Scientist: The starting design is an antibody Fv against an HPr domain-containing protein from Paenibacillus.

The target is: MLKKEQIIHFNQGLHLRPSNMIAYEARKFESDIRLSCNGKVADCKSALSLLQLGAQNGSTIGITVKGEDEAEAMNAILRILT

The antibody is: VH: QVQLTESGPGLVAPSQSLSITCTVSGFSQTIYIEHWVRQPPGKGLEWLVVILGNGQTAYNSALKSRLSISKDNSKSQVFLKMNSLQTDDTAMYYCARDYDDVYWGQGTTLTVSS VL: DIELTQSPATLSVTPGDSVSLSCRASQSILDFLHWYQQKSHESPRLLIKYGDLLESGIPSRFSGSGSGTDFTLSINSVETEDFGMYFCQQTVEVPLTFGGGTKLEIK

This is the structural model for those sequences.
């Protein structure tokens, strides 16, 4: 299990377009990927779940990845969030 | 077990307003996402609106001026309201829960007729 | 709004036949396409998520393929319980539009 934090810089926050792209990338990996913000946790493979975080530009996102490909998955998610 | 049950007025006159309730059980409304979808008799499905676990909403823009969605987590209910009803609003109205699996209610029929 | 065009509108087949149903999007939706079955007087039932991911409890004779704009639902050896309507839905942007449907009916 890997855990990291990342500040996001999406001008409009985590709206549907970036949420779709994050979810699409996350579904390439077998690992369970969770994002957290504002006391809420989302399934990173579901764009609608990611919208529920209410993450704004400048928010700190917690990232938890667990699985066989967790290192590759963490790197891919960090790349999208930065 | 997950259950969704729609209830509504059945028959309304043109120009009046609709209020439909979806009563839910077996899941947390603070985590799960609820949609409303309608189906005119013998026709396809039309997505109307979604309400997220955090209370955020998104509407079908073609209907946005006439629709509102809300929920009451303490009563396990989701509400759809639609104003200025016309005969072509006649349809089966479904609520659905979304997140990991998708569950649909049985639907409730609305007939708009004078 | 993203339009989904399903073809053919109707398929008439005999049980045991294999069939393919088409869904074409007006612009790329990556893999954000779901397939639903709806039998007479029933609510829709999700069959396939994300173009090709078979839902739990759905028979393996159902499969999905495609990405971008062109998607296919395949049923290998149709059974009598498979007759009904099939709808595709995109989930890439609001409104989360459905296709017009394909009716699968007995010949």
């Amino acid at each position: 299990m890997l855990k990291k934090e990342q500040i996001i810089h999406f001008n409009q926050g985590l709206h549907l377009r970036p949420s779709n792209m994050i979810a699409y990338e996350a579904r390439k990996f077998e690992s369970d990927i969770r994002l957290s913000c504002n006391g809420k946790v989302a399934d990173c493979k579901s764009a609608l779940s990611l919208l529920q975080l209410g993450a704004q530009n400048g928010s700190t996102i917690g990232i938890t990845v667990k699985g066989e490909d967790e290192a590759e998955a963490m790197n891919a998610i960090l790349r999208i969030l930065t | 077990q997950v259950q969704l049950t729609e209830s509504g007025p059945g028959l309304v006159a043109p120009s009046q307003s609709l209020s439909i309730t979806c009563t839910v059980s077996g899941f947390s409304q603070t985590i799960y996402i609820e949609h409303w979808v309608r189906q005119p008799p013998g026709k396809g499905l039309e997505w109307l609106v979604v309400i997220l676990g955090n209370g955020q909403t998104a509407y079908n823009s073609a209907l946005k001026s006439r629709l509102s969605i809300s929920k009451d987590n303490s009563k396990s209910q989701v509400f759809l309201k639609m104003n200025s009803l016309q005969t072509d609003d006649t349809a089966m109205y479904y609520c659905a829960r979304d997140y990991d699996d998708v569950y649909w209610g049985q639907g409730t029929t609305l007939t708009v007729s004078s | 709004d993203i339009e989904l065009t399903q073809s053919p509108a109707t398929l008439s087949v005999t049980p045991g036949d294999s069939v393919s149903l088409s869904c074409r999007a007006s612009q790329s939706i990556l893999d954000f396409l779901h397939w639903y079955q709806q039998k007479s007087h029933e609510s829709p039932r999700l069959l396939i998520k994300y173009g090709d991911l078979l839902e739990s409890g759905i028979p393996s004779r159902f499969s999905g393929s495609g990405s971008g704009t062109d998607f296919t639902l395949s049923i290998n050896s149709v059974e009598t319980e498979d007759f009904g309507m099939y709808f595709c839905q995109q989930t890439v942007e609001v409104p989360l539009t459905f296709g017009g449907g394909t009716k699968l009916e007995i010949k």

How does it sit?

Colleague: Every structure and binding outcome here is computed, not measured. Numbering is sequential along each chain, and residues marked heavy or light are the antibody's.

The antibody covers a mostly helical surface. Its heavy loops gather around target Leu48, Ser49, Leu51 and Gln52, while its light loops meet target Asn20, Tyr24 and Arg27. This design is our first template, meaning the best so far, on which each round's change is made.

Scientist: What does light Phe32Gln do in CDR-L1?

Colleague: Computed binding goes down. The phenylalanine rests against target Asn20 and Tyr24, and with glutamine no reliable pose emerges. A flexible polar side chain may replace that nonpolar contact poorly.

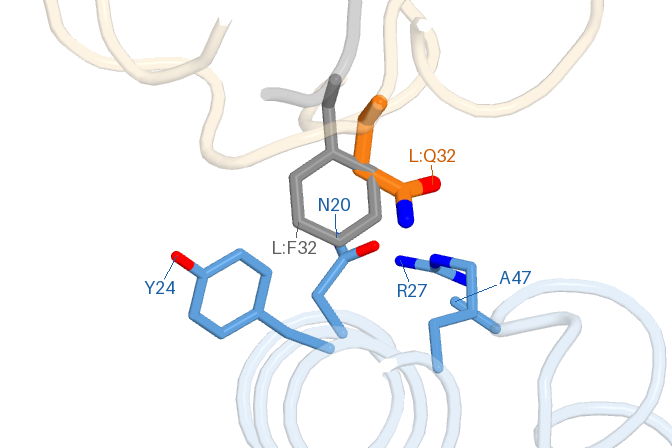
Light Phe32Gln, with the old side chain gray, the new one orange, and target Asn20, Tyr24, Arg27 and Ala47 blue. The close-ups each come from a single predicted structure, whose polar contacts are dashed; the text counts only contacts that most of the models share.

Scientist: And heavy Asn54Thr, in CDR-H2?

Colleague: It ranks lower. The asparagine lies against target Gln52 and hydrogen-bonds to its backbone. Threonine's shorter reach may not support that bond, though the variant's placement is uncertain.

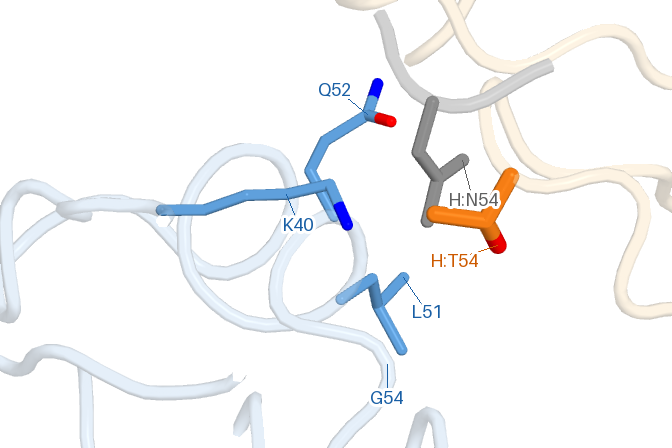
Heavy Asn54Thr with target Lys40, Leu51, Gln52 and Gly54.

Scientist: What about light Asp31Glu in CDR-L1?

Colleague: It is predicted to bind worse. The aspartate touches target Tyr24 and forms a salt bridge with target Arg27. Glutamate keeps the charge but yields no dependable pose, suggesting that length matters too.

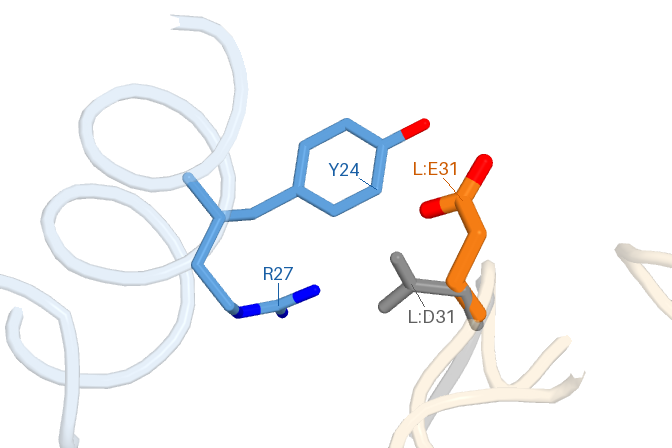
Light Asp31Glu, laid onto the earlier design's pose, with target Tyr24 and Arg27.

Scientist: How does heavy Asn54Gly fare?

Colleague: Computed binding drops, and the pose is unresolved. Glycine has no side chain to bond with the backbone of target Gln52. Together with threonine's result, this suggests that asparagine's amide suits the spot.

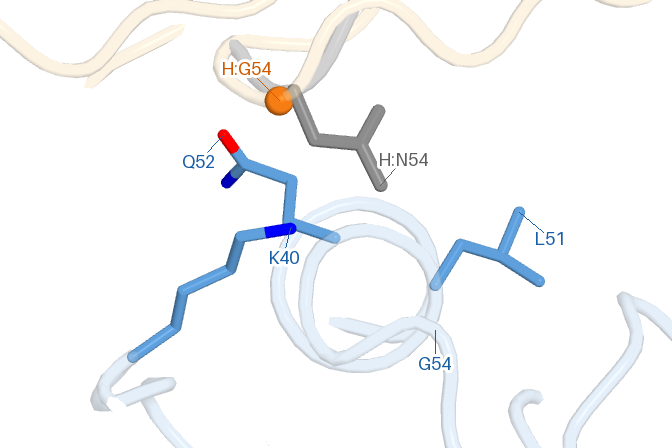
Heavy Asn54Gly with target Lys40, Leu51, Gln52 and Gly54.

Scientist: And heavy Ile31Val, in CDR-H1?

Colleague: It ranks about the same, so the template stays. Both residues hydrogen-bond to target Gln52 through their own backbone, which probably makes trimming the side chain unimportant.

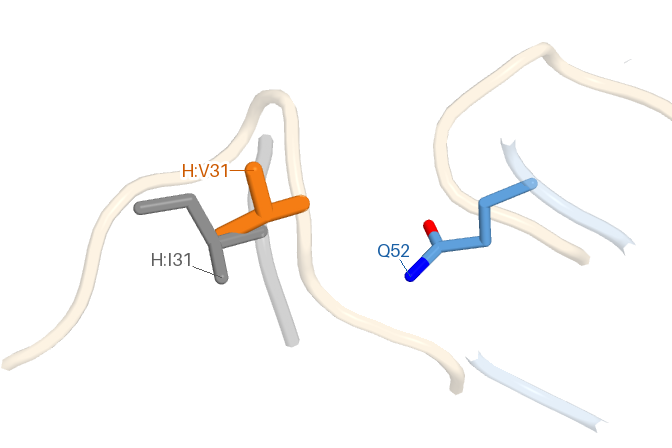
Heavy Ile31Val beside target Gln52.

Scientist: What happens with light Tyr50Asp in CDR-L2?

Colleague: That ranks lower. The tyrosine lies against target Arg27. Aspartate could in principle pair with arginine, but no trustworthy pose results, so the ring's reach and broad surface may matter more than added charge.

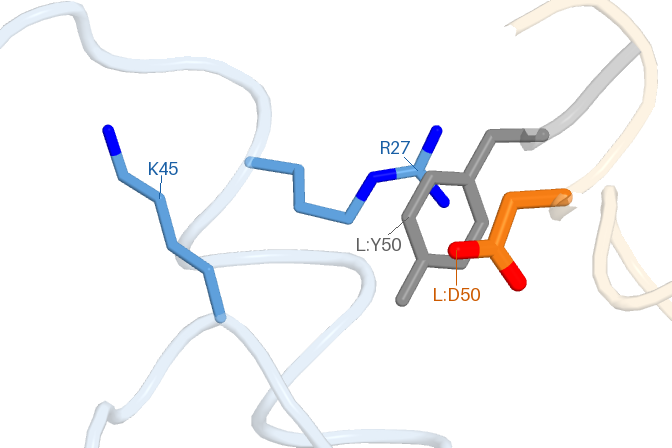
Light Tyr50Asp with target Arg27 and Lys45.

Scientist: What does light Phe32Val do?

Colleague: Computed binding goes up sharply, and this becomes the template. Valine keeps the contact with target Asn20 and gives up Tyr24. Light Leu30 now also reaches target Asn20, and the backbone of light Ser28 bonds to target Arg17. Target Gln52 gains packing from heavy Ile31 but loses its contacts with heavy Ile33, Leu52 and Gly53.

Given glutamine's result, I infer that a compact nonpolar residue lets the light loop settle better.

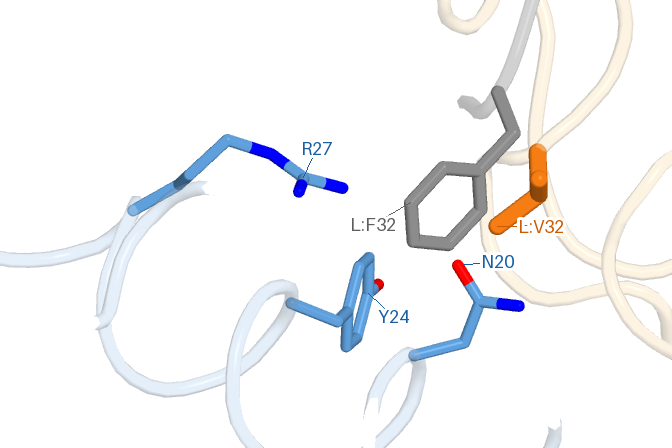
Light Phe32Val with target Asn20, Tyr24 and Arg27.

Scientist: And light Leu30His, in the same loop?

Colleague: It is predicted to bind far worse than the new template. Leucine nestles against target Asn20, Met21 and Tyr24, whereas the histidine variant cannot be placed reliably. A rigid polar ring probably fits this partly hydrophobic patch badly.

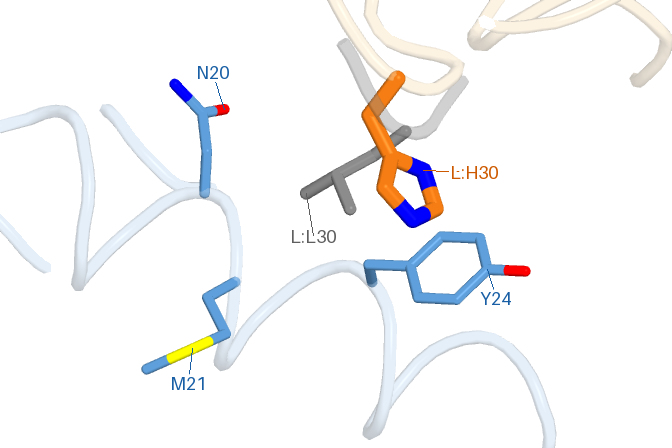
Light Leu30His with target Asn20, Met21 and Tyr24.

Scientist: How does the round with light Asp31Gly go?

Colleague: The design ranks lower. Glycine loses the salt bridge to target Arg27 and only grazes Tyr24. The pose shifts, and light Leu30 comes away from target Asn20 and Tyr24. New contacts, including light Tyr50 against target Tyr24, apparently do not compensate.

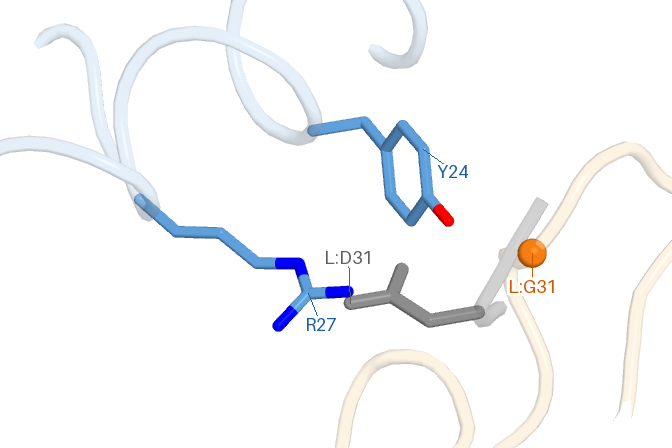
Light Asp31Gly with target Tyr24 and Arg27.

Scientist: What about heavy Tyr32His in CDR-H1?

Colleague: Computed binding goes down. Either ring only brushes target Gln52, which gains contacts with heavy Ile33, Gly53 and Asn54 and loses packing from heavy Ile31. These contacts do not explain the decline.

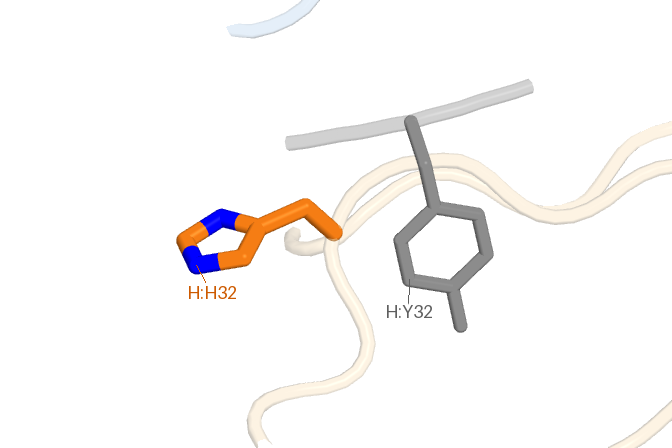
Heavy Tyr32His, with no target residue close enough to be drawn.

Scientist: And heavy Ala58Tyr, in CDR-H2?

Colleague: It is predicted to bind better, and joins light Val32 in the template. Alanine makes no lasting contact, while tyrosine reaches target Leu51, plausibly covering exposed hydrophobic surface. Around target Gln52, heavy Leu52 regains packing and the backbones of heavy Gly53 and Asn54 form hydrogen bonds, although heavy Ile31 loses its packing.

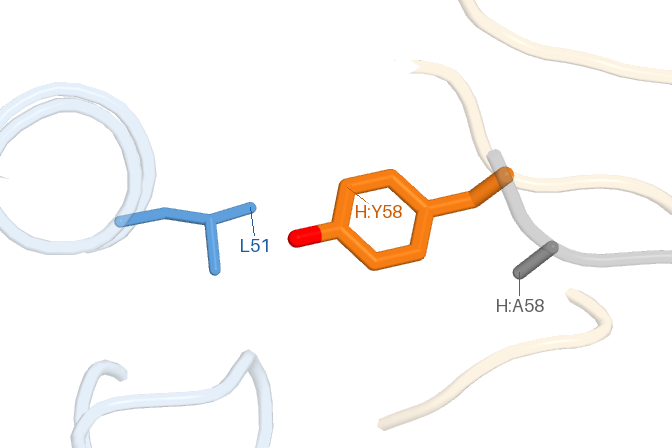
Heavy Ala58Tyr beside target Leu51.

Scientist: What comes of light Leu30Glu?

Colleague: Computed binding falls steeply. Leucine's packing against target Asn20, Met21 and Tyr24 dwindles to glancing contact with Asn20 and Tyr24. Across the interface, heavy Ile31 loses its bond to target Gln52, and heavy Tyr99 lets go of target Ser49. As with histidine, a polar replacement seems ill suited here.

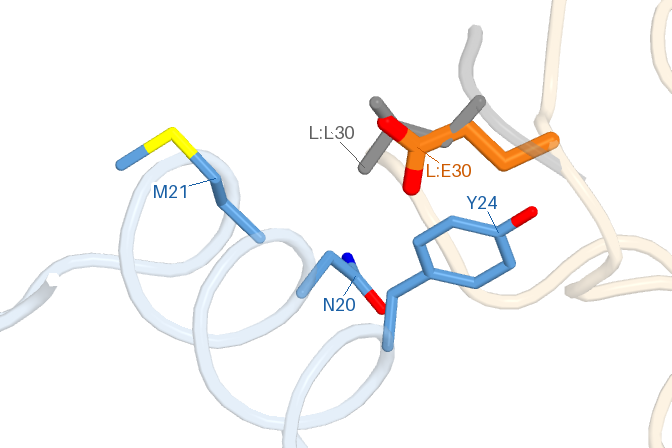
Light Leu30Glu with target Asn20, Met21 and Tyr24.

Scientist: How about light Glu93Leu in CDR-L3?

Colleague: It ranks lower. A salt bridge with target Arg17 gives way to simple packing, and light Leu30 loses touch with target Asn20. That arginine appears to favor an opposite charge at this position.

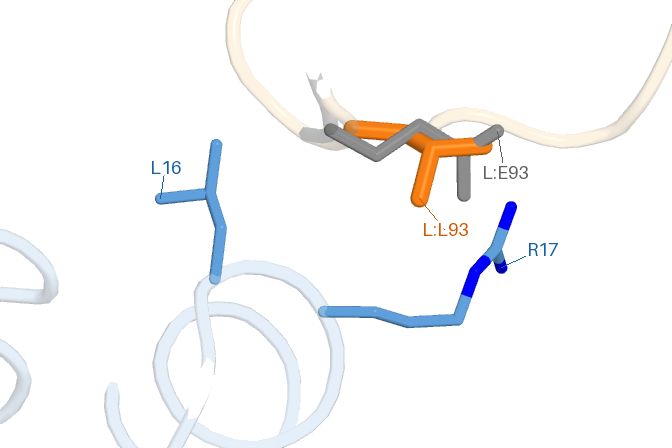
Light Glu93Leu with target Leu16 and Arg17.

Scientist: And heavy Leu52Thr, in CDR-H2?

Colleague: This variant is predicted to bind worse. Leucine spans target Leu51 and Gln52, but the smaller, more polar threonine reaches only Gln52. The missing hydrophobic contact is the likely cost.

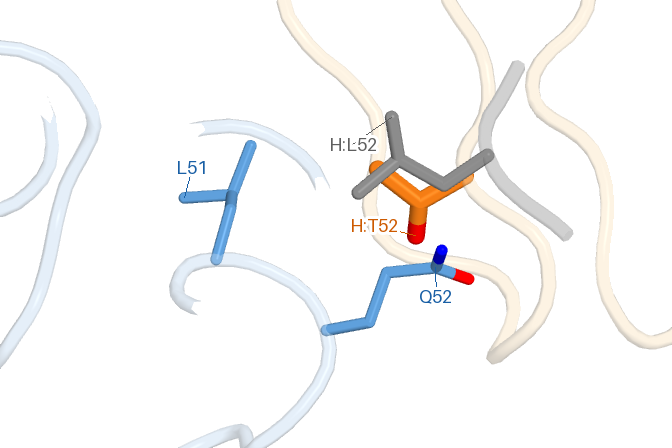
Heavy Leu52Thr with target Leu51 and Gln52.

Scientist: What does heavy Tyr99Asn do in CDR-H3?

Colleague: Computed binding is essentially unchanged, and the template keeps tyrosine. That residue touches and hydrogen-bonds to target Ser49, while asparagine finds no steady partner. Heavy Ile31 and Asn54 also lose bonds to target Gln52, but heavy Ile31 and Leu52 gain packing against target Leu48, perhaps offsetting the losses.

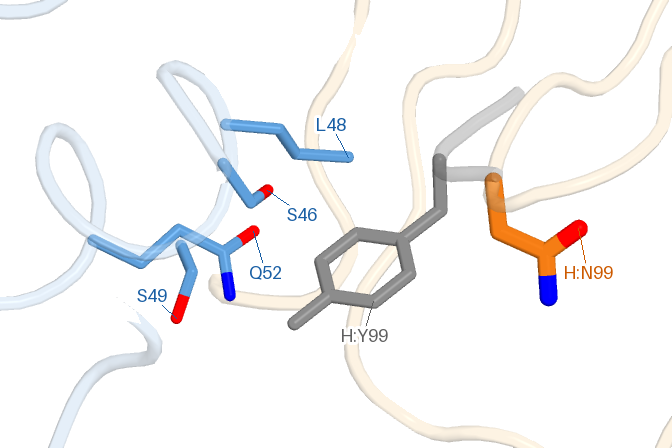
Heavy Tyr99Asn with target Ser46, Leu48, Ser49 and Gln52.

Scientist: And light Val94Phe, in CDR-L3?

Colleague: It ranks higher and becomes the template. Valine scarcely reaches target Leu16, whereas phenylalanine lies against both Leu16 and Leu51. Light Glu93 also gains packing against target Arg17. The larger ring probably fills a hydrophobic gap.

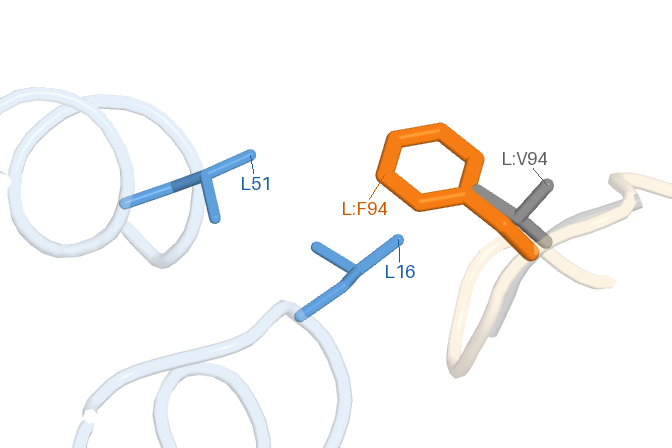
Light Val94Phe with target Leu16 and Leu51.

Scientist: Which design is best overall?

Colleague: The one combining heavy Ala58Tyr with light Phe32Val/Val94Phe. It is predicted to bind far better than the start, and its interface is modelled with confidence.

Its sequence is: VH: QVQLTESGPGLVAPSQSLSITCTVSGFSQTIYIEHWVRQPPGKGLEWLVVILGNGQTYYNSALKSRLSISKDNSKSQVFLKMNSLQTDDTAMYYCARDYDDVYWGQGTTLTVSS VL: DIELTQSPATLSVTPGDSVSLSCRASQSILDVLHWYQQKSHESPRLLIKYGDLLESGIPSRFSGSGSGTDFTLSINSVETEDFGMYFCQQTVEFPLTFGGGTKLEIK

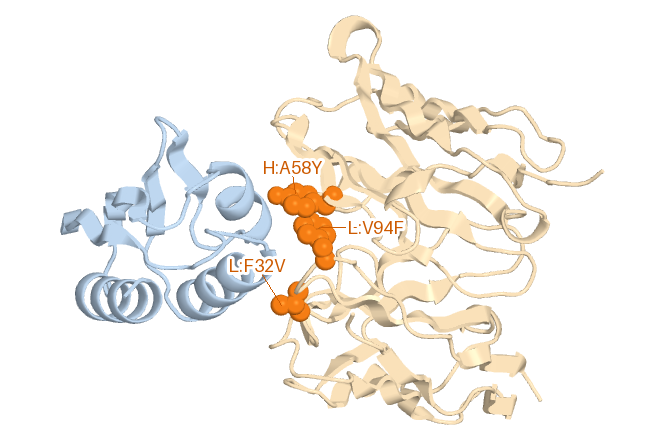
The whole final complex, with the target pale blue, the antibody pale orange, and the side chains that differ from the start as orange spheres.

Scientist: So what does this target want from a binder?

Colleague: The predictions favor nonpolar side chains sized to their sites: leucine at light 30 against target Asn20, Met21 and Tyr24, a compact valine at light 32, and phenylalanine at light 94 across target Leu16 and Leu51. Heavy Leu52 also covers target Leu51. Tyrosine is favored at heavy 58, though its contact with that leucine is not among those established in the final model.

They also favor well-placed partners for the target's arginines: light Glu93 for Arg17, and light Asp31 with the ring of light Tyr50 for Arg27. Heavy Asn54 bonds to the backbone of target Gln52, and antibody backbone groups bond to target Arg17, Asn20 and Gln52.

Heavy 31 tolerates valine and heavy 99 asparagine, without predicted gain. The results argue against polar residues at light 30 or 32, removing either salt bridge, lengthening light Asp31, or shrinking light Tyr50, heavy Leu52 or heavy Asn54. Histidine at heavy 32 is disfavored too, for no evident reason.